User: An arginine on a helix of the target sits among side chains from both chains of an antibody Fv. The target is a helix-turn-helix transcriptional regulator from Micrococcales.

Its sequence is: MTTSISISRPTLNSIAERLAAIERDISSTRVPVLDSLLTPPALAGQLDVTERTLSEWRITGRGPAFIRLGKTVRYRSAAVEAWLLSQEHRSTSEEVRY

The starting Fv is: VH: QVQLQESGAELVRPGASVKLSCKASGYSITDSTMNWVKQRPGQGLEWIGNIIPEVDKINYNQKFKDKATLTVDKSSNTAYIQLSSPTSEDSAVYYCTRFYDDDDYWGQGTTLTVSA VL: DIQLTQSPALMSASPGEKVTMTCSASSSISSVYWYQQKPRSSPKPWIYLTSKLASGVPARFSGSGSGTSYSLTISSMEAEDAATYYCQQSEGSTETFGGGTKLELK

Predicted starting complex, target first:
């Protein structure tokens, strides 16, 4: 089944305005950055791993993306969620060995 | 600059609850996990457990979950281990340890002697 | 629970000898950490992430291994190397130490 849609310029402008408003709402409803950041100890606790495991993952590149602020490490919750999604497997045959 | 200063040696009677301390300096204990390790005279190292102060999570070695209670006082930057109903088997040196990116730090150890 | 078995439990070496001790895990782990302990002293970090030397550790020390088999090697024994060495692993939410290898000067 194939549908073809012709969209007028005023309709496209209206859609663009709505998308901009949605983007602004998403930005304005985001909790302050500090509330969305996880420390290595907190993330280790949530993932039920040791902080040393997280450190090993940062070095090898196997874990969630992280932010380094001087000597301090932080993880954005969105980066952890994206990483968790990338670790989902339907069977052991889909796993990548490291 | 990071230092872990443990409380002084303790001599206690069997059954007299005891609480050992580990004061951190050079960092906030909410920024790291604190571990406790036991070493009996002439014996190896045994991990007791750890505490993650930021989220109030405690992980125990199953052997010690009915013996040890781990706590922190964030305002004094101090971690504690409390031993319930001590026996001669609890006579040991107790270490606090902390790991952070490529580093770990050990306290100097607290000798606990449980005498009849 | 992952068990770490260190072998041998006790060994001797003369100055200049190559020393190798092992740490075997009951299941695959990503890395081990090594500690040196002398009598009446706290353990000192010695090797981290299997092969990286801690600060101040002489270059004659090395670590290697993967999976379930890890080792610490001293290319040429010196008197100051006499000590007990412990391996440690940190997989999951718990920590495990090996039983230790006591290295004596012959």
């Amino acid at each position: 089944m194939t549908t073809s849609i012709s969209i007028s310029r005023p309709t496209l402008n209206s859609i663009a305005e709505r998308l901009a408003a949605i983007e602004r709402d998403i930005s304005s409803t985001r909790v302050p950055v500090l509330d969305s950041l996880l420390t290595p100890p907190a993330l280790a606790g949530q993932l039920d791993v040791t902080e040393r495991t997280l450190s090993e993952w940062r070095i090898t590149g196997r874990g969630p993306a992280f932010i380094r602020l001087g000597k301090t490490v932080r993880y954005r919750s969105a980066a952890v969620e994206a990483w968790l999604l990338s670790q989902e497997h339907r069977s052991t045959s889909e796993e990548v060995r490291y | 600059q990071v230092q872990l200063q443990e409380s002084g040696a303790e001599l206690v009677r069997p059954g007299a609850s005891v609480k050992l301390s580990c004061k951190a300096s050079g960092y906030s204990i909410t920024d790291s996990t604190m571990n406790w390790v036991k070493q009996r005279p002439g014996q190896g190292l045994e991990w007791i457990g750890n505490i993650i102060p930021e989220v109030d999570k405690i992980n125990y070695n199953q052997k010690f979950k009915d013996k040890a209670t781990l706590t922190v006082d964030k305002s004094s930057n101090t971690a504690y281990i409390q031993l319930s109903s001590p026996t001669s088997e609890d006579s040991a040196v107790y270490y606090c340890t902390r790991f952070y990116d490529d580093d770990d730090y050990w306290g100097q150890g607290t000798t606990l002697t449980v005498s009849a | 629970d992952i068990q770490l078995t260190q072998s041998p439990a006790l060994m001797s070496a003369s100055p200049g000898e190559k020393v190798t001790m092992t740490c075997s895990a009951s299941s695959s782990i990503s890395s081990v950490y090594w500690y040196q302990q002398k009598p009446r002293s706290s353990p000192k970090p010695w090797i981290y992430l299997t092969s990286k030397l801690a600060s101040g550790v002489p270059a004659r020390f090395s670590g290697s291994g993967s999976g379930t088999s890890y080792s610490l090697t001293i290319s040429s024994m010196e008197a100051e190397d006499a000590a007990t060495y412990y391996c440690q692993q940190s997989e999951g939410s718990t920590e495990t130490f090996g039983g230790g290898t006591k290295l004596e000067l012959k």

What surrounds that arginine?

Reply: Arg52 lies against HC Phe99, LC Tyr33 and LC Ser90, hydrogen-bonds to LC Tyr35 and LC Gln88, and forms a salt bridge with HC Asp104. HC and LC mark the binder's heavy and light chains, each numbered sequentially; unmarked residues are the target's. All structures and binding effects here are predictions, not experimental findings.

User: HC Glu54 touches and hydrogen-bonds to Thr39, and LC Ser93 rests on Asp48. Would HC E54L/LC S93G be worth keeping?

Reply: No, predicted binding declines, so the start remains the running best. No reliable pose emerges. Leucine cannot make that hydrogen bond and glycine loosens a loop, so either could be responsible.

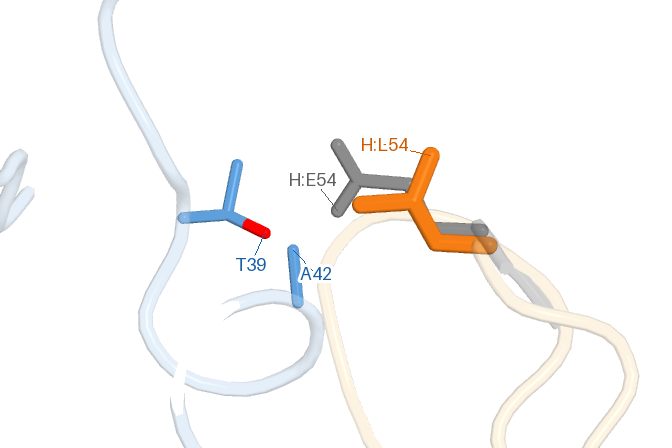
HC E54L near Thr39 and Ala42, with the old side chain gray, the new one orange and target residues blue. These views use one predicted model apiece and draw its polar contacts as dashes; the text counts only contacts that most of the models share.

User: HC Ser32 grazes Pro41 and Glu51. Is HC S32T/LC S93L, which also changes the serine on Asp48, worth synthesizing for tighter binding?

Reply: No, it is predicted to bind worse. The placement is too uncertain to read contacts, though leucine may be a poor neighbor for charged Asp48.

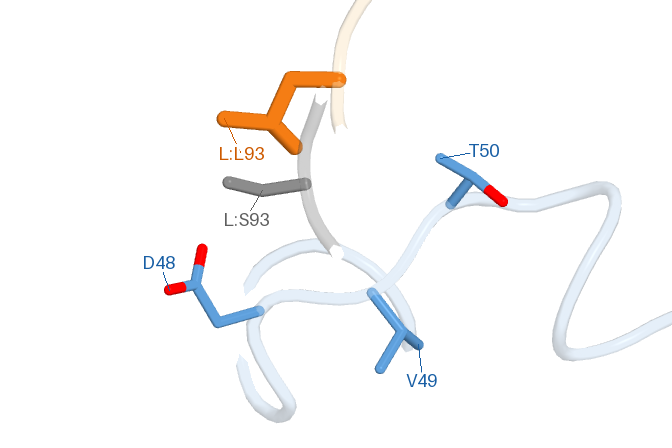
LC S93L beside Asp48, Val49 and Thr50.

User: LC Gly92 makes a backbone-to-backbone hydrogen bond with Thr50. Would HC S32Q/LC G92T tighten or loosen the grip?

Reply: Loosen it, by prediction, with no trustworthy pose. Branched threonine might disturb a backbone shape that glycine permits, but the glutamine could also be at fault.

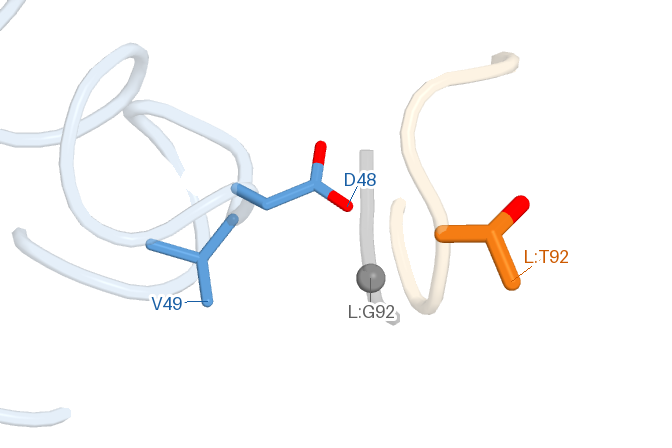
LC G92T beside Asp48 and Val49.

User: HC Asp31 brushes Pro41, and LC Ser30 brushes Glu56 and Arg62. Does HC D31V/LC S30D make the binder less effective?

Reply: Yes, it is expected to be less effective. The pose is again unresolved, so repulsion between the new aspartate and Glu56 is only a guess.

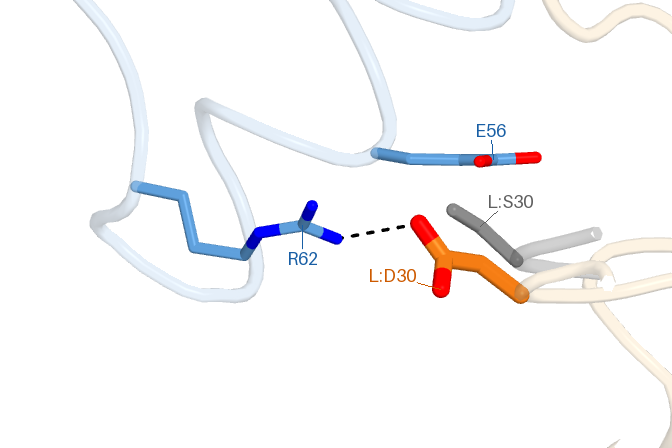
LC S30D near Glu56 and Arg62.

User: LC Ser31 only just reaches Glu56. If LC S31Y were adopted, would it be worth keeping?

Reply: Yes, predicted binding improves, and this becomes the running best. Tyrosine lies against Glu56 and Thr60, although LC Ser90 stops leaning on Thr50. The ring probably covers helix surface that serine is too short to reach.

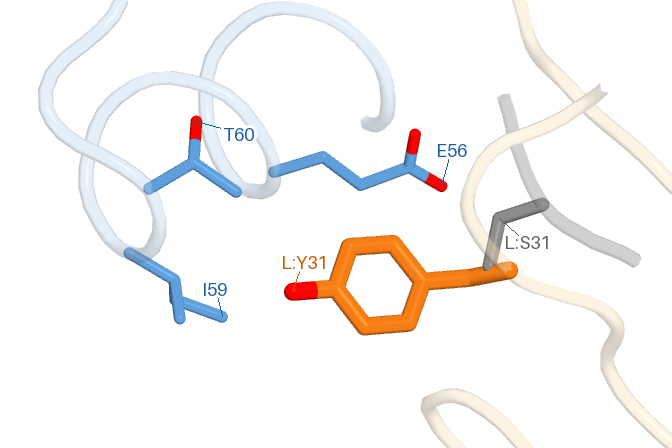
LC S31Y with Glu56, Ile59 and Thr60.

User: LC Thr94 grazes Thr50. Is LC T94Q worth making?

Reply: Probably not; computed binding looks unchanged, and the running best stands. Glutamine is just as peripheral, so its length apparently buys nothing.

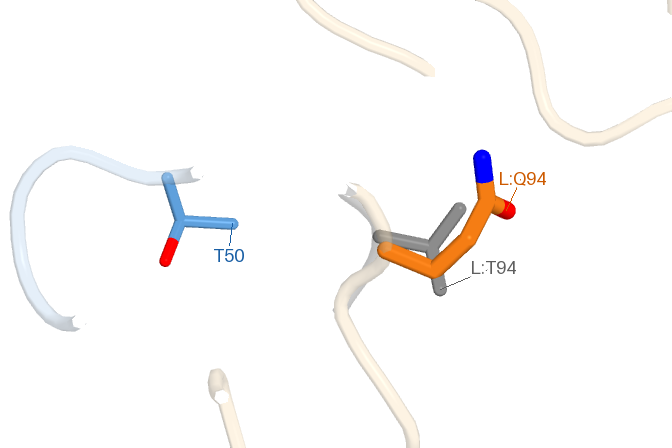
LC T94Q near Thr50.

User: HC Ile52 sits against Pro41. What would HC I52L do to the grip?

Reply: The prediction is a looser grip. Leucine touches Pro41 and Ala44, HC Asp31 pairs with Arg74, and contacts with Glu51 grow. However, HC Lys57 no longer rests on Gly45, LC Tyr31 leaves Thr60, and LC Gly92 loses a backbone hydrogen bond to Thr53. Moving the side chain's branch point seems to shift how the whole Fv sits.

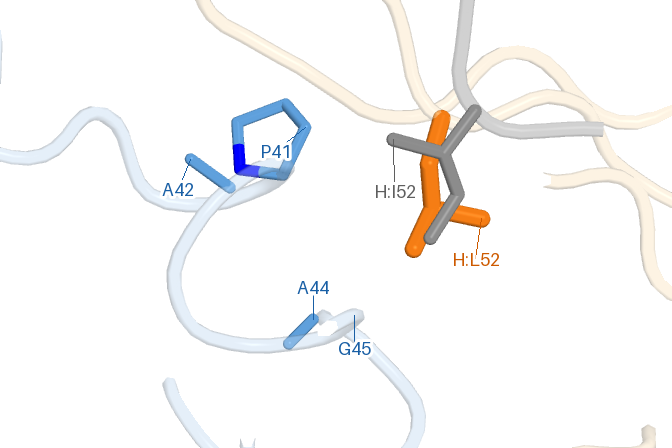
HC I52L with Pro41, Ala42, Ala44 and Gly45.

User: HC Met34 has no lasting target contact, while LC Tyr31 covers Glu56 and Thr60. Does HC M34V/LC Y31P weaken the binder?

Reply: Yes, modelled binding is weaker. The valine also stays off the target, and proline keeps Glu56 but misses Thr60. HC Tyr100 gains a backbone hydrogen bond to Arg52, while LC Tyr33 loses its bond to Glu56. Losing the aromatic ring is a plausible cause, though the valine may contribute.

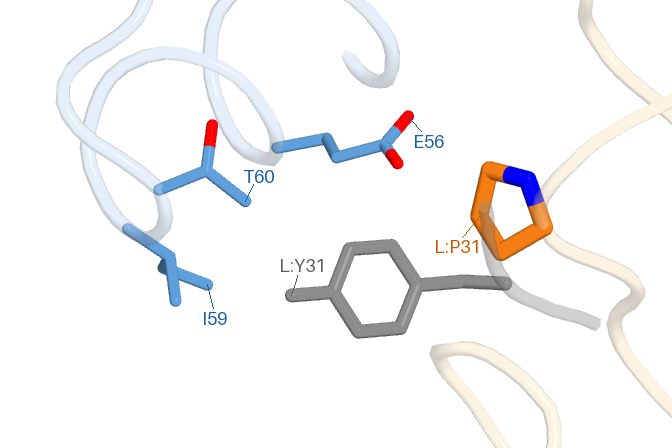
LC Y31P with Glu56, Ile59 and Thr60.

User: With HC Ile52 on Pro41 and HC Asp104 paired with Arg52, would HC I52L/HC D104E be worth adopting?

Reply: No, computed binding falls. Glutamate preserves the salt bridge, while leucine again reaches Ala44 and the bond from LC Gly92 to Thr53 again disappears. Since leucine alone also fares worse, it is the likelier cause.

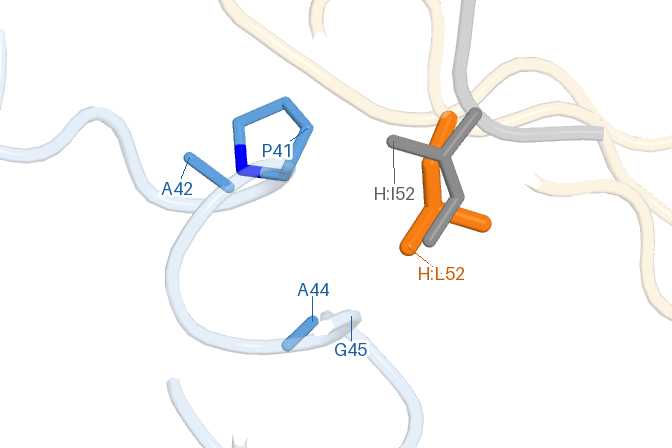
HC I52L beside Pro41, Ala42, Ala44 and Gly45.

User: Is HC E54I, replacing the glutamate bonded to Thr39, worth synthesizing?

Reply: No, it is expected to bind worse. Isoleucine gives up Thr39 and settles on Ala42. A hydrophobic side chain seems a poor trade at this partly polar spot.

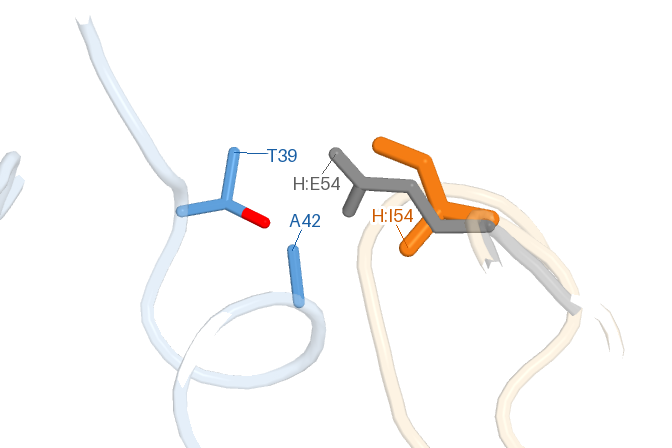
HC E54I near Thr39 and Ala42, with the old binder laid onto the new pose.

User: LC Ser90 touches Arg52 and bonds through backbone to Thr50 and Thr53, and LC Glu91 sits near like-charged Glu56. Would LC S90T/LC E91R tighten or loosen the grip?

Reply: Neither, the predictions suggest, so it is not carried forward. Threonine bonds to Thr50 and stays on Arg52, while arginine only skims Thr53. Relief of the repulsion may be offset by lost hydrogen bonds to Thr53, including that of LC Gly92.

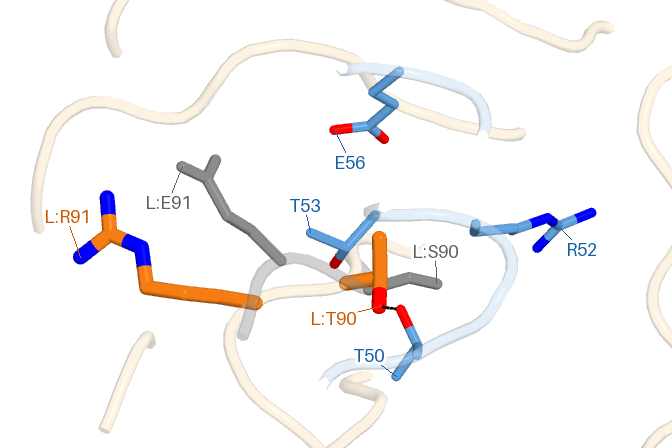
LC S90T/LC E91R with Thr50, Arg52, Thr53 and Glu56.

User: HC Asn59 brushes Asp48. Does HC N59R/LC S90Q, which also replaces that serine on Arg52, reduce effectiveness?

Reply: Yes, predicted binding is poorer. Arginine forms a salt bridge with Asp48 and bonds to the Ala44 backbone. Glutamine holds Thr50 and Arg52 but not Thr53. These mostly favorable contacts do not explain the decline.

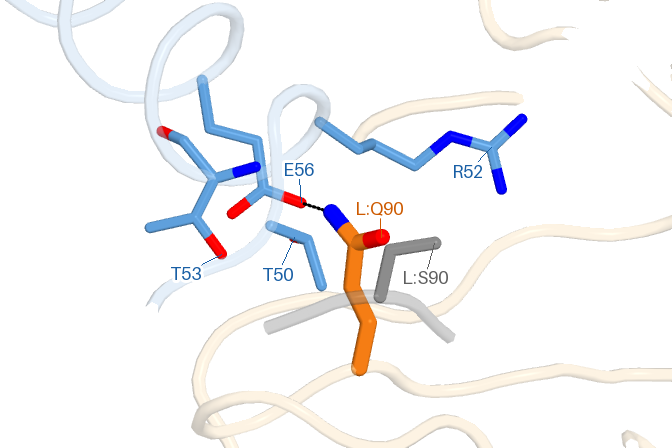
LC S90Q with Thr50, Arg52, Thr53 and Glu56.

User: HC Val55 rests on Ala42, and LC Glu91 lies near Glu56 in the running best. Would HC V55I/LC E91Y be worth keeping?

Reply: Yes, modelled binding improves, making this the running best. Isoleucine spans Ala42 and Gly45, and tyrosine lies on Thr53, though a backbone hydrogen bond between HC Thr33 and Glu51 goes. Better coverage of those small residues and an uncharged ring replacing a repelled acid could both help; their shares are unknown.

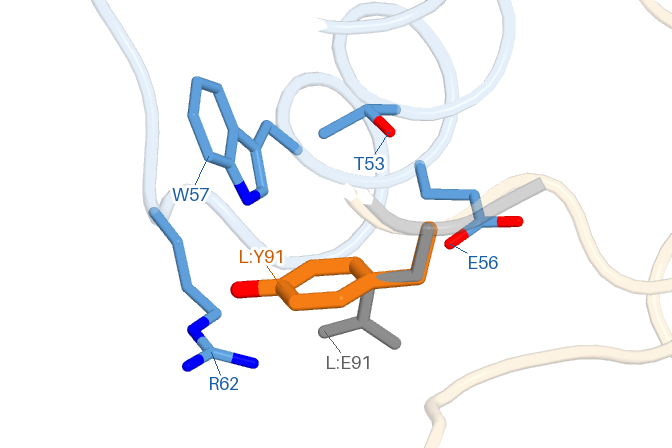
LC E91Y with Thr53, Glu56, Trp57 and Arg62.

User: HC Ile52 contacts Pro41, and LC Leu49 contacts Ile59. Is HC I52L/LC L49N worth making?

Reply: No, it is predicted to bind far worse. The new leucine only grazes Pro41 and Gly45, asparagine scarcely reaches Ile59, and LC Glu95 leaves Thr50. Weakening hydrophobic contacts on both chains at once probably explains the large drop.

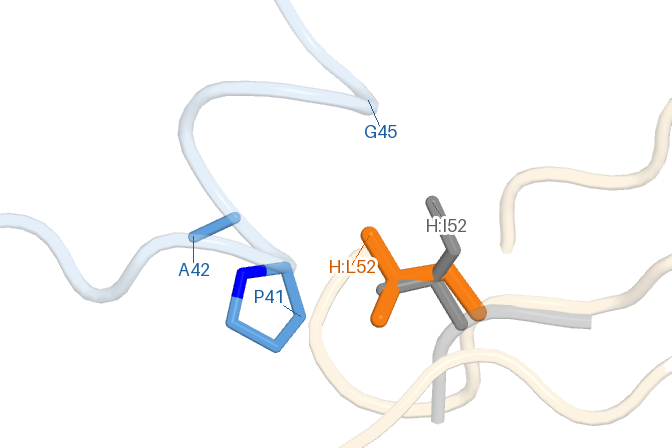
HC I52L near Pro41, Ala42 and Gly45.

User: HC Glu54 bonds to Thr39, and HC Phe99 lies against Arg52. How would HC E54S/HC F99W change the grip?

Reply: Hardly at all in the predictions, so the running best stays. Tryptophan remains on Arg52, while serine loses Thr39 and just brushes Ala42. Either a small polar residue is tolerated where isoleucine is not, or tryptophan compensates.

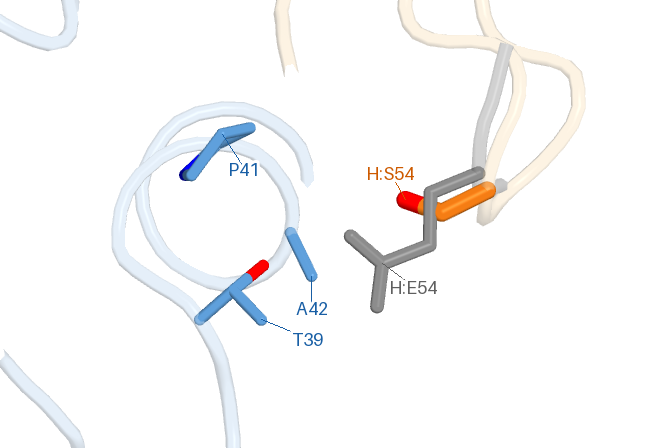
HC E54S with Thr39, Pro41 and Ala42.

User: HC Asp104 pairs with Arg52, and LC Ser90 touches it while bonding to Thr50 and Thr53. Does HC D104E/LC S90Y make the binder less effective?

Reply: No, it is predicted to be more effective and becomes the running best. Glutamate keeps the salt bridge. Tyrosine lies across Arg52, Thr53 and Glu56 and hydrogen-bonds to Glu56, a bond LC Tyr33 loses. HC Phe99 gains Glu51 and Ser55, and HC Asp101 pairs with Arg68, while LC Tyr91 and LC Gly92 release Thr53. The ring may span the helix as threonine and glutamine cannot, but neither replacement is tested alone.

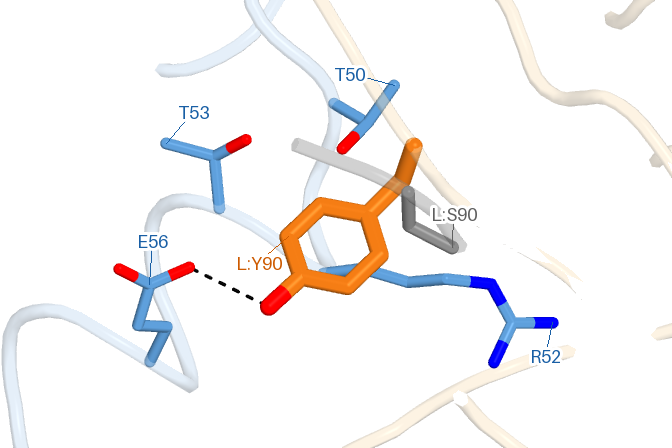
LC S90Y with Thr50, Arg52, Thr53 and Glu56.

User: Which design is best overall?

Reply: The one carrying HC V55I/HC D104E/LC S31Y/LC S90Y/LC E91Y. It is predicted to bind far better than the start, with moderate confidence in its interface.

Its sequence is: VH: QVQLQESGAELVRPGASVKLSCKASGYSITDSTMNWVKQRPGQGLEWIGNIIPEIDKINYNQKFKDKATLTVDKSSNTAYIQLSSPTSEDSAVYYCTRFYDDDEYWGQGTTLTVSA VL: DIQLTQSPALMSASPGEKVTMTCSASSSISYVYWYQQKPRSSPKPWIYLTSKLASGVPARFSGSGSGTSYSLTISSMEAEDAATYYCQQYYGSTETFGGGTKLELK

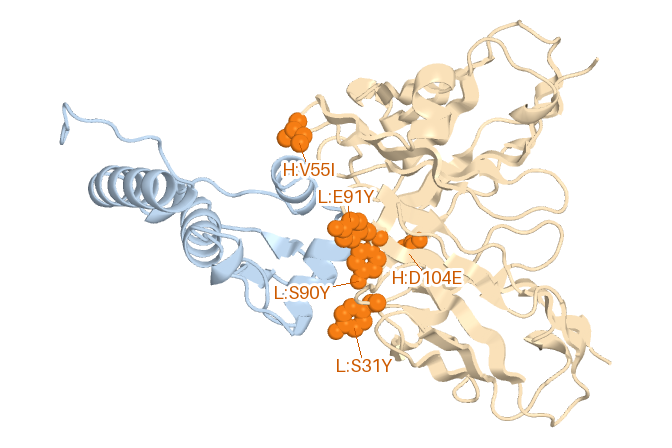
The whole final complex, with the target pale blue, the binder pale orange and side chains that differ from the start as orange spheres.

User: What does this target want from a binder?

Reply: The predictions favor enclosing Arg52 with aromatic rings at HC 99, LC 33 and LC 90, hydrogen-bonding partners at LC 35 and LC 88, and acids at HC 104 and LC 95. Tyrosine at LC 31, covering Glu56 and Thr60, has the clearest support because it helps on its own. Tyrosine at LC 90 and LC 91 helps only as far as paired replacements can show.

Hydrophobic patches appear to suit isoleucine at HC 52 and HC 55, over Pro41, Ala42 and Gly45, and leucine at LC 49 on Ile59. Around them, the best model keeps a polar HC 54 by Thr39, HC Thr33 on Glu51, HC Lys57 on Asp48, and HC Asp101 and HC Asp103 facing Arg58, Arg68 and Lys71.

The predictions disfavor leucine at HC 52 and hydrophobic residues at HC 54. With less certainty, they argue against acids near Glu56, a polar LC 49, and changes to LC Gly92 or LC Ser93. An added salt bridge does not by itself ensure better predicted binding.